# Side-chain replacements in a nanobody against a bacterial mRNA interferase

The target, a bacterial mRNA interferase: MDARQIPRFGEVWQAELDPAVGHEQAGTRPVIIVSTDGFNQNSSRLVFVAPVTRRDRRNPLHVPISASQSGLRYSSLALCDAVRSISTDRLRFWIGTIDRSVMDEIGDRLRIVLRL

The starting nanobody, numbered sequentially rather than by an antibody scheme: DVQLVESGGGSVQAGGSLRLSCAASGKTDDIVVLGWFRQAPGKEREGVAAGRRFTGSIYYADSVKGRFTVSLDNAENTVYLQMNSLKPEDTALYYCAAVEWTAVSPDGEEAKIYWGQGTQVTVSS

Computed backbone of the complex, before any changes:
């Protein structure tokens, strides 16, 4: 039985997102786990993530994150319009955990995108 | 250019305890996470426990929660792993790991991981 790391809601992980197609976020970058612990524990190695960027494109669906709110090195943005499911095989290592207030803002943006 | 020096491995009976330590040296200013991975024969390397420097944020694999404790001495750039209630399935080569921020681009941040040489932990029934 191979035990794998199970990421938890609100964690930040370094991920390898290549190969990617079209306008998908690509490359090696931090991602925020936005799927619930129940889903992460019971899925067949799938999680939903929001990629992180430092590039500010003034998009209202991008949630600002200070370094102190995330453990990231620099102020960044969570890309709520680029949320996707990925294999946990793309996750390399844990970096930190996002403050609850930022996760609430991410949740608000996802509700808007998904009309919930 | 970071070096990791591990110590504390060995053999114990099930139910026993061991304490691993790992000191990071060299250019450590950008090291943000210190932690432990393990690899058992025939298995993939897996994360065990890690600590974020200066913030106190901690990660544990589910399989070790409640039995293992990670702690950091940020002044000495050292991470410890206290392993209690050891089980035969904890038998593995344990690696110290350090995560360093190395490159930043407009599209994201990059991090590099450094590995120690590994220290063997063997738990017999």
């Amino acid at each position: 039985m191979d035990a794998r790391q199970i990421p938890r809601f609100g964690e930040v992980w370094q991920a390898e997102l290549d190969p990617a197609v079209g306008h998908e976020q690509a490359g090696t970058r931090p991602v925020i786990i936005v799927s619930t612990d129940g889903f992460n524990q019971n899925s067949s190695r799938l999680v939903f993530v929001a990629p992180v960027t430092r590039r500010d494109r003034r998009n209202p669906l991008h949630v600002p994150i200070s370094a102190s709110q995330s453990g990231l090195r620099y102020s960044s943005l969570a890309l709520c319009d680029a949320v996707r499911s990925i294999s946990t095989d793309r996750l390399r290592f844990w970096i930190g955990t996002i403050d609850r207030s930022v996760m609430d803002e991410i949740g608000d943006r996802l509700r808007i995108v998904l009309r919930l | 250019d970071v070096q990791l020096v591990e110590s504390g491995g060995g053999s114990v009976q099930a139910g026993g305890s061991l304490r691993l330590s790992c000191a990071a040296s060299g250019k450590t200013d950008d090291i943000v996470v210190l932690g432990w991975f393990r690899q058992a024969p025939g298995k993939e390397r897996e994360g065990v426990a890690a600590g974020r420097r200066f913030t106190g944020s901690i990660y544990y694999a589910d399989s070790v929660k409640g039995r293992f404790t990670v702690s950091l001495d940020n002044a000495e750039n050292t991470v410890y792993l206290q392993m209690n209630s050891l089980k035969p399935e904890d038998t593995a080569l344990y690696y110290c790991a350090a995560v360093e921020w190395t490159a930043v681009s407009p599209d994201g941040e990059e991090a590099k991981i450094y590995w120690g040489q590994g220290t063997q932990v063997t738990v017999s029934s």

All structures and effects on binding described here are computed, not measured.

## Step 1: D107W

D107W lowers predicted affinity relative to the starting design, which remains the baseline. Asp107, in CDR3, forms a salt bridge with target Arg55 and a backbone hydrogen bond to target Arg29. The variant has no reliable pose, but a bulky, neutral indole is probably a poor substitute for a carboxylate near these arginines.

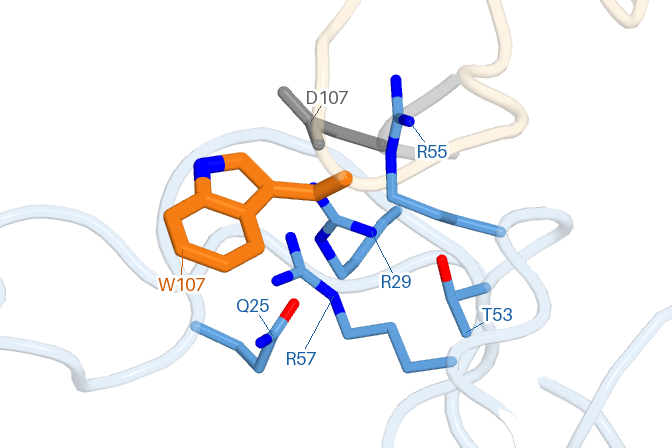
D107W, with the old side chain gray, the new one orange, and target residues including Arg29 and Arg55 blue. Only one of the repeated predictions is pictured each time, with dashes for its possible hydrogen bonds; only those that persist from model to model count as bonds in the text.

## Step 2: D107Y+I113F

D107Y+I113F comes out behind in the prediction and is dropped. Tyrosine also gives up the charge that pairs with target Arg55, while phenylalanine enlarges CDR3 residue 113, which rests against target Phe93. The new contacts are uncertain, and either replacement could be responsible.

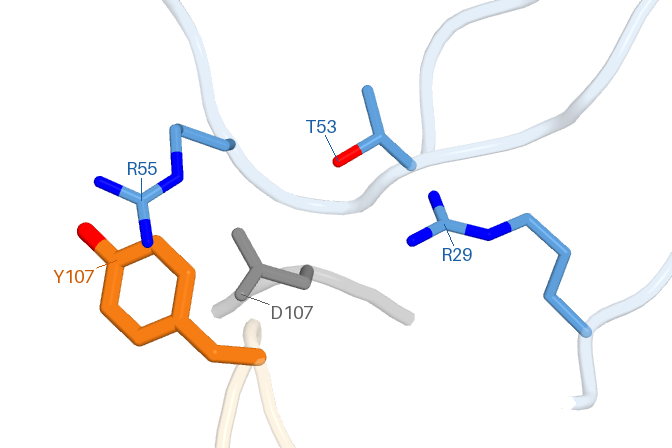
D107Y laid onto the earlier pose, beside target Arg29, Thr53 and Arg55.

## Step 3: G51A+R52K+Y59N

With G51A+R52K+Y59N in CDR2, predicted affinity is lower, so the baseline stands. Gly51 only grazes target Trp94, whereas Arg52 and Tyr59 pack against it. Arg52 also hydrogen-bonds to the target backbone at Gly71 and Ile95, and Tyr59 to target Gln5. The variant cannot be placed with confidence, though disturbing this cluster is a plausible cost.

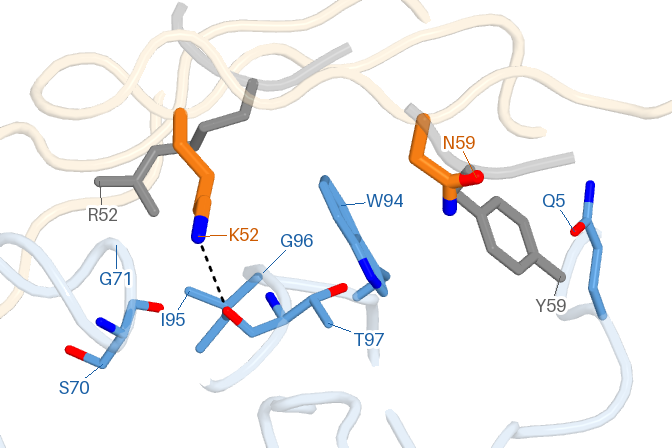
R52K and Y59N near target Gln5, Gly71, Trp94 and Ile95.

## Step 4: V33I

V33I leaves predicted affinity about the same and is not kept. Val33, in CDR1, lies against target Trp94 and Ile95. Isoleucine preserves that hydrophobic character, but the model is too uncertain to show where the extra carbon goes.

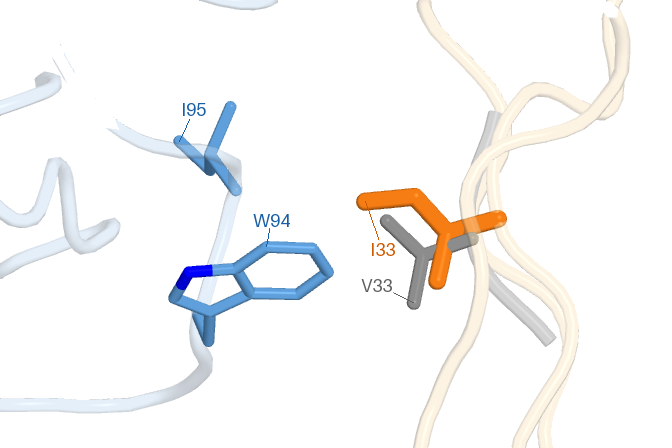
V33I beside target Trp94 and Ile95.

## Step 5: V99L+E110L

The CDR3 pair V99L+E110L comes out ahead in the prediction and becomes the baseline. Leu99 packs against target Phe93 as valine did, and nanobody Val33, Phe37 and Ala97 now meet that ring too, while Ala111 leaves it. Residue 110 stays peripheral, brushing target Thr28 before and after. A fuller hydrophobic enclosure of Phe93 may explain the gain, although neither replacement is tested alone.

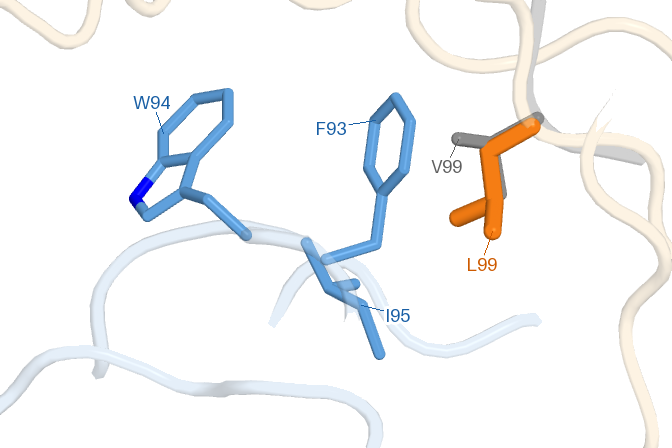
V99L with target Phe93, Trp94 and Ile95.

## Step 6: F54N

F54N finishes about level with the baseline in the prediction, and Phe54 stays. In this pose, neither side chain at this CDR2 position makes a lasting contact with the target, which fits the lack of effect.

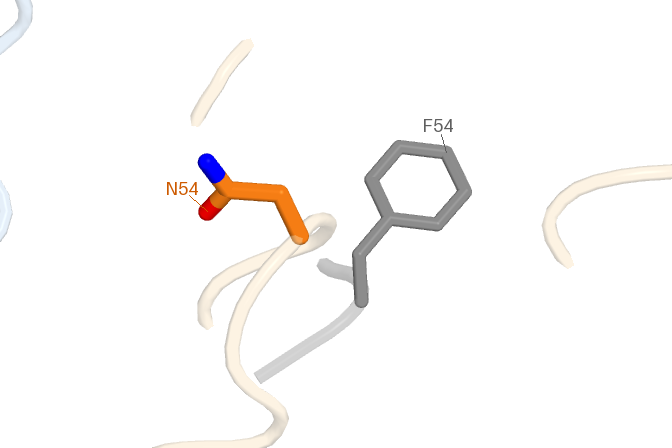
F54N, with no target residue close enough to draw.

## Step 7: A97F

For A97F, predicted affinity is far lower, and alanine is retained. Ala97 sits at the base of CDR3, directly against target Phe93. No dependable pose emerges, but the likely trouble is a phenyl ring crowding a space suited to a methyl group.

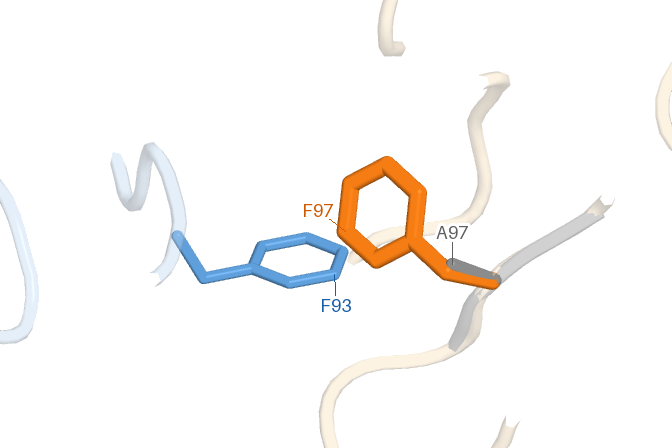
A97F laid onto the earlier pose, next to target Phe93.

## Step 8: S105A+E109G

S105A+E109G falls far behind in the prediction and is discarded. In the baseline's CDR3, Ser105 only skims target Arg54, while Glu109 lies along target Leu72, Arg73 and Tyr74, hydrogen-bonding to the backbone of the latter two. Glycine removes that side chain and may loosen the loop. This is an inference, since the replacements come together and the variant's pose is unresolved.

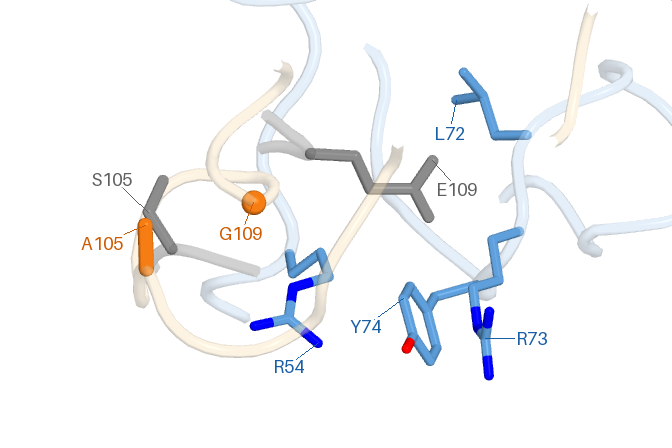
E109G and S105A near target Arg54, Leu72, Arg73 and Tyr74.

## Step 9: I113A

I113A gives much lower predicted affinity, leaving the baseline unchanged. Ile113 belongs to the hydrophobic group around target Phe93. Trimming it to alanine presumably opens a gap there, though there is no trustworthy model of the variant to confirm it.

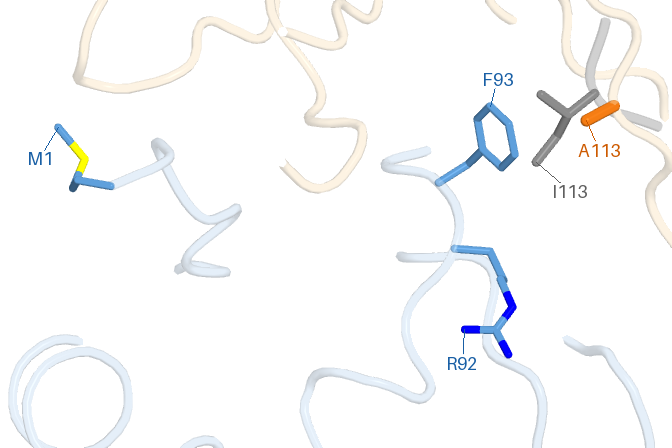
I113A with target Met1, Arg92 and Phe93.

## Step 10: R52N

R52N comes out far ahead in the prediction and is carried forward. Asn52 has the same target partners as arginine, hydrogen-bonding to the backbone of Gly71 and Ile95 and packing against Gly71 and Trp94. The pose shifts, however. Nanobody Val33 and Leu99 gain contact with target Ile95, and Phe54 reaches target Arg73, while Trp101, Val104 and Glu109 in CDR3 each give up some packing.

The shorter amide may satisfy the same backbone groups while letting the nanobody seat better. Lysine, tried with other replacements in step 3, would have kept the position long and charged.

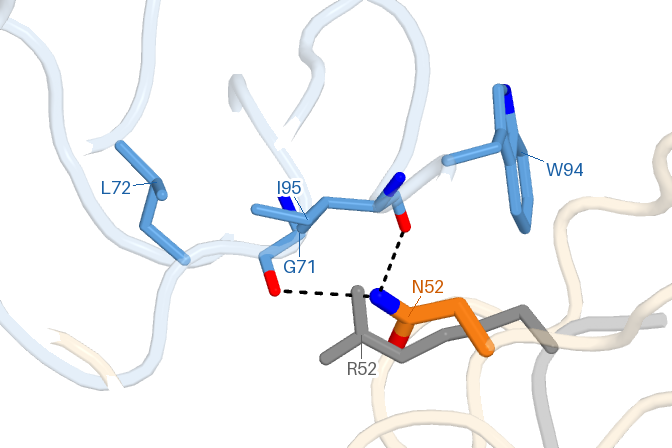
R52N among target Gly71, Leu72, Trp94 and Ile95.

## Step 11: E109W

With E109W, predicted affinity is higher, making this the new baseline. Since the pose shifted, Glu109 has only a glancing contact with target Thr28. Tryptophan packs against target Arg29, Pro30 and Arg54, and a broad indole plausibly suits the proline ring and the long arginine side chains. Elsewhere, framework Phe37 and Arg45 gain contacts near the target's N-terminus, while some others lapse, including that of Leu99 with target Ile95.

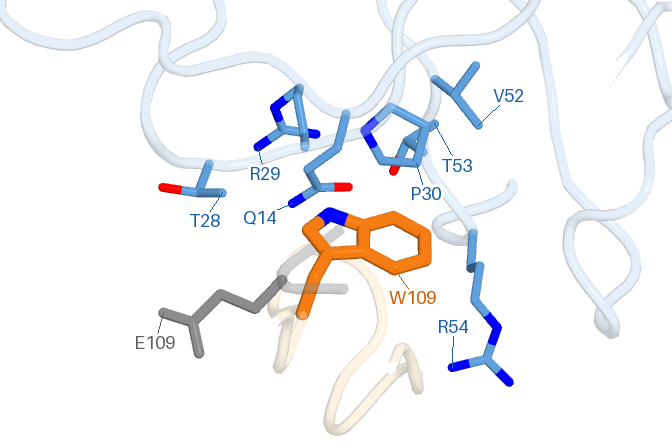
E109W with target residues including Thr28, Arg29, Pro30 and Arg54.

## Step 12: G51N+Y59V+A103M

The prediction puts G51N+Y59V+A103M behind the baseline, so it is set aside. Residue 51 still hardly reaches target Trp94, and Met103 in CDR3 meets target Arg54 and Tyr74 as alanine did. Val59 keeps contact with target Trp94 but loses the tyrosine's packing on target Glu11 and its hydrogen bond to the backbone of target Ile6. Framework backbone bonds to target Arg4 also disappear. These losses may outweigh new packing by nanobody Trp101, but no single replacement can be blamed.

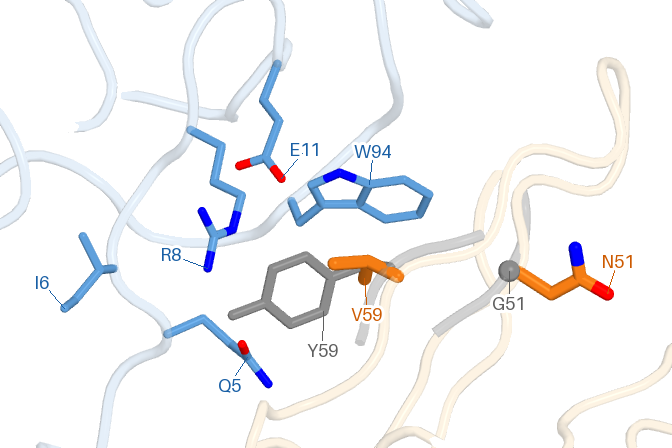
Y59V and G51N near target Gln5, Ile6, Glu11 and Trp94.

## Step 13: S105W+D107Q

S105W+D107Q sharply lowers predicted affinity and is not adopted. Ser105 makes a backbone hydrogen bond to target Arg54, whereas Trp105 finds no stable partner. Asp107 forms salt bridges with target Arg29 and Arg55 and a hydrogen bond to target Thr53; neutral Gln107 merely leans on Arg55. Nanobody Pro106 loses backbone hydrogen bonds as well, suggesting that this stretch of CDR3 loses its polar anchoring.

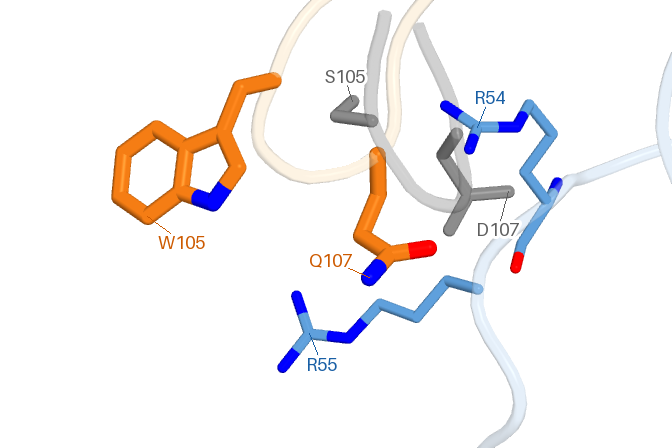
D107Q and S105W beside target Arg54 and Arg55, with the old nanobody laid onto the new pose.

## Step 14: F54N+W101L+L110E

F54N+W101L+L110E raises predicted affinity, and all three replacements enter the baseline. Asn54 trades packing on target Arg73 for hydrogen bonds to the target backbone at Gly71 and Leu72. Leu101 makes only light contacts where tryptophan packed against target Pro30, Leu72, Tyr74 and Ile95. Residue 110 returns to glutamate and just brushes target Thr28. Nanobody Tyr59 also regains its hydrogen bond to target Gln5, while some framework packing is lost.

F54N made no clear difference in step 6, so the intervening shift in pose may have brought the target backbone within its reach. Its share of this gain is not isolated, however.

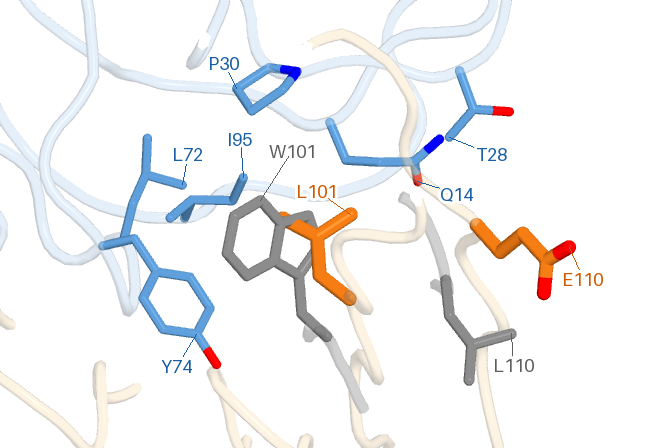
W101L and L110E with target residues including Thr28, Pro30, Leu72 and Ile95.

## Step 15: V33I+Y59S+D107Y

V33I+Y59S+D107Y ends up far behind in the prediction, and the baseline holds. Ile33 loses valine's contact with target Phe93, and Ser59 no longer reaches target Gln5. Tyr107 keeps the backbone hydrogen bond to target Arg29 and gains a bond to target Arg55, but forfeits the Arg29 salt bridge and the bond to target Thr53. Losing the carboxylate is again a reasonable suspect, though the other replacements may contribute.

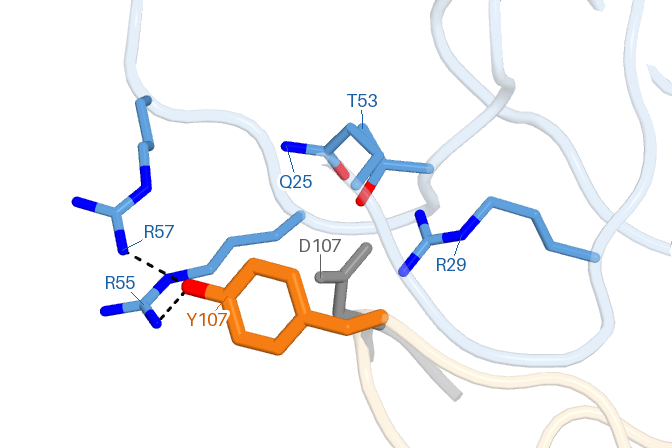
D107Y among target residues including Arg29, Thr53 and Arg55.

## Step 16: D30Q+N54I+I113G

Predicted affinity for D30Q+N54I+I113G is much lower, and none of these is kept. In CDR1, Gln30 reduces a salt bridge with target Arg73 to a hydrogen bond. Ile54 packs against target Gly71, Leu72 and Arg73, but its side chain cannot hydrogen-bond as asparagine did. Gly113 loses hold of target Phe93, as do nanobody Val33 and Ala97, which fits the result for I113A. A regained salt bridge between Asp107 and target Arg55 apparently does not compensate.

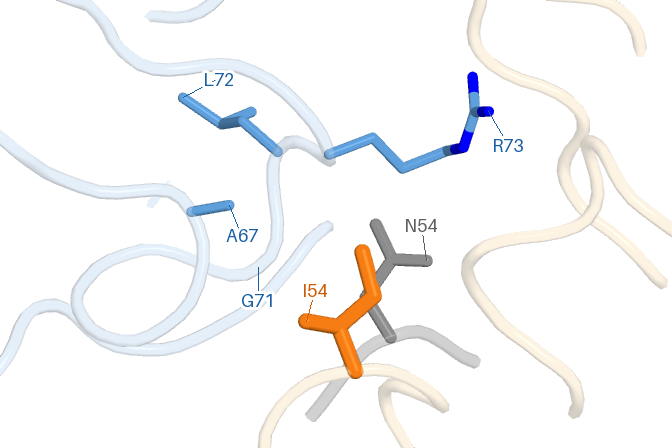
N54I near target Ala67, Gly71, Leu72 and Arg73.

## The final design: R52N+F54N+V99L+W101L+E109W

The best design is the baseline from step 14, with a confidently modelled interface and far higher predicted affinity than the start.

Its sequence: DVQLVESGGGSVQAGGSLRLSCAASGKTDDIVVLGWFRQAPGKEREGVAAGNRNTGSIYYADSVKGRFTVSLDNAENTVYLQMNSLKPEDTALYYCAALELTAVSPDGWEAKIYWGQGTQVTVSS

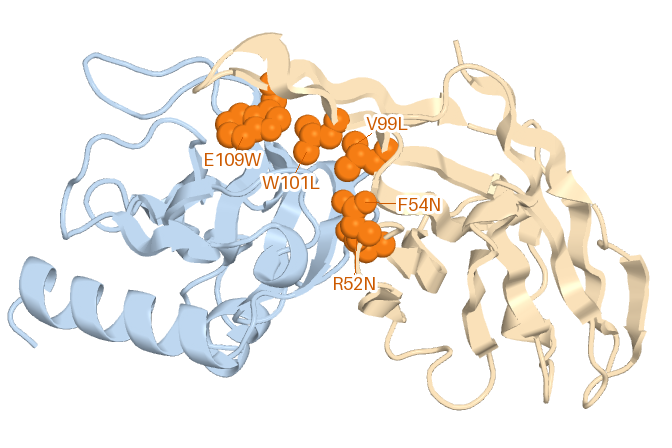
The final complex, with the target pale blue, the nanobody pale orange, and side chains that differ from the start as orange spheres.

The predictions favor a closely fitted hydrophobic core around target Phe93, Trp94 and Ile95. On the nanobody, this means aliphatic side chains at 33, 99 and 113, a small Ala97, and aromatic Phe37 and Tyr59, the latter also bonding to target Gln5. Beside this core, the target backbone around Gly71 suits short hydrogen-bonding side chains: asparagine at nanobody position 52 and, less certainly, at 54.

Toward the target's arginines, the predictions favor an acidic residue at 107 near target Arg29 and Arg55, and a broad aromatic at 109 over target Pro30 and Arg54. Nanobody Asp30 pairs with target Arg73, though it is never tested alone.

The clearest things to avoid are bulk at nanobody position 97 and truncation at 113. Every variant that removes the charge at 107 or shrinks Tyr59 also comes out behind in the prediction, although most carry other replacements too.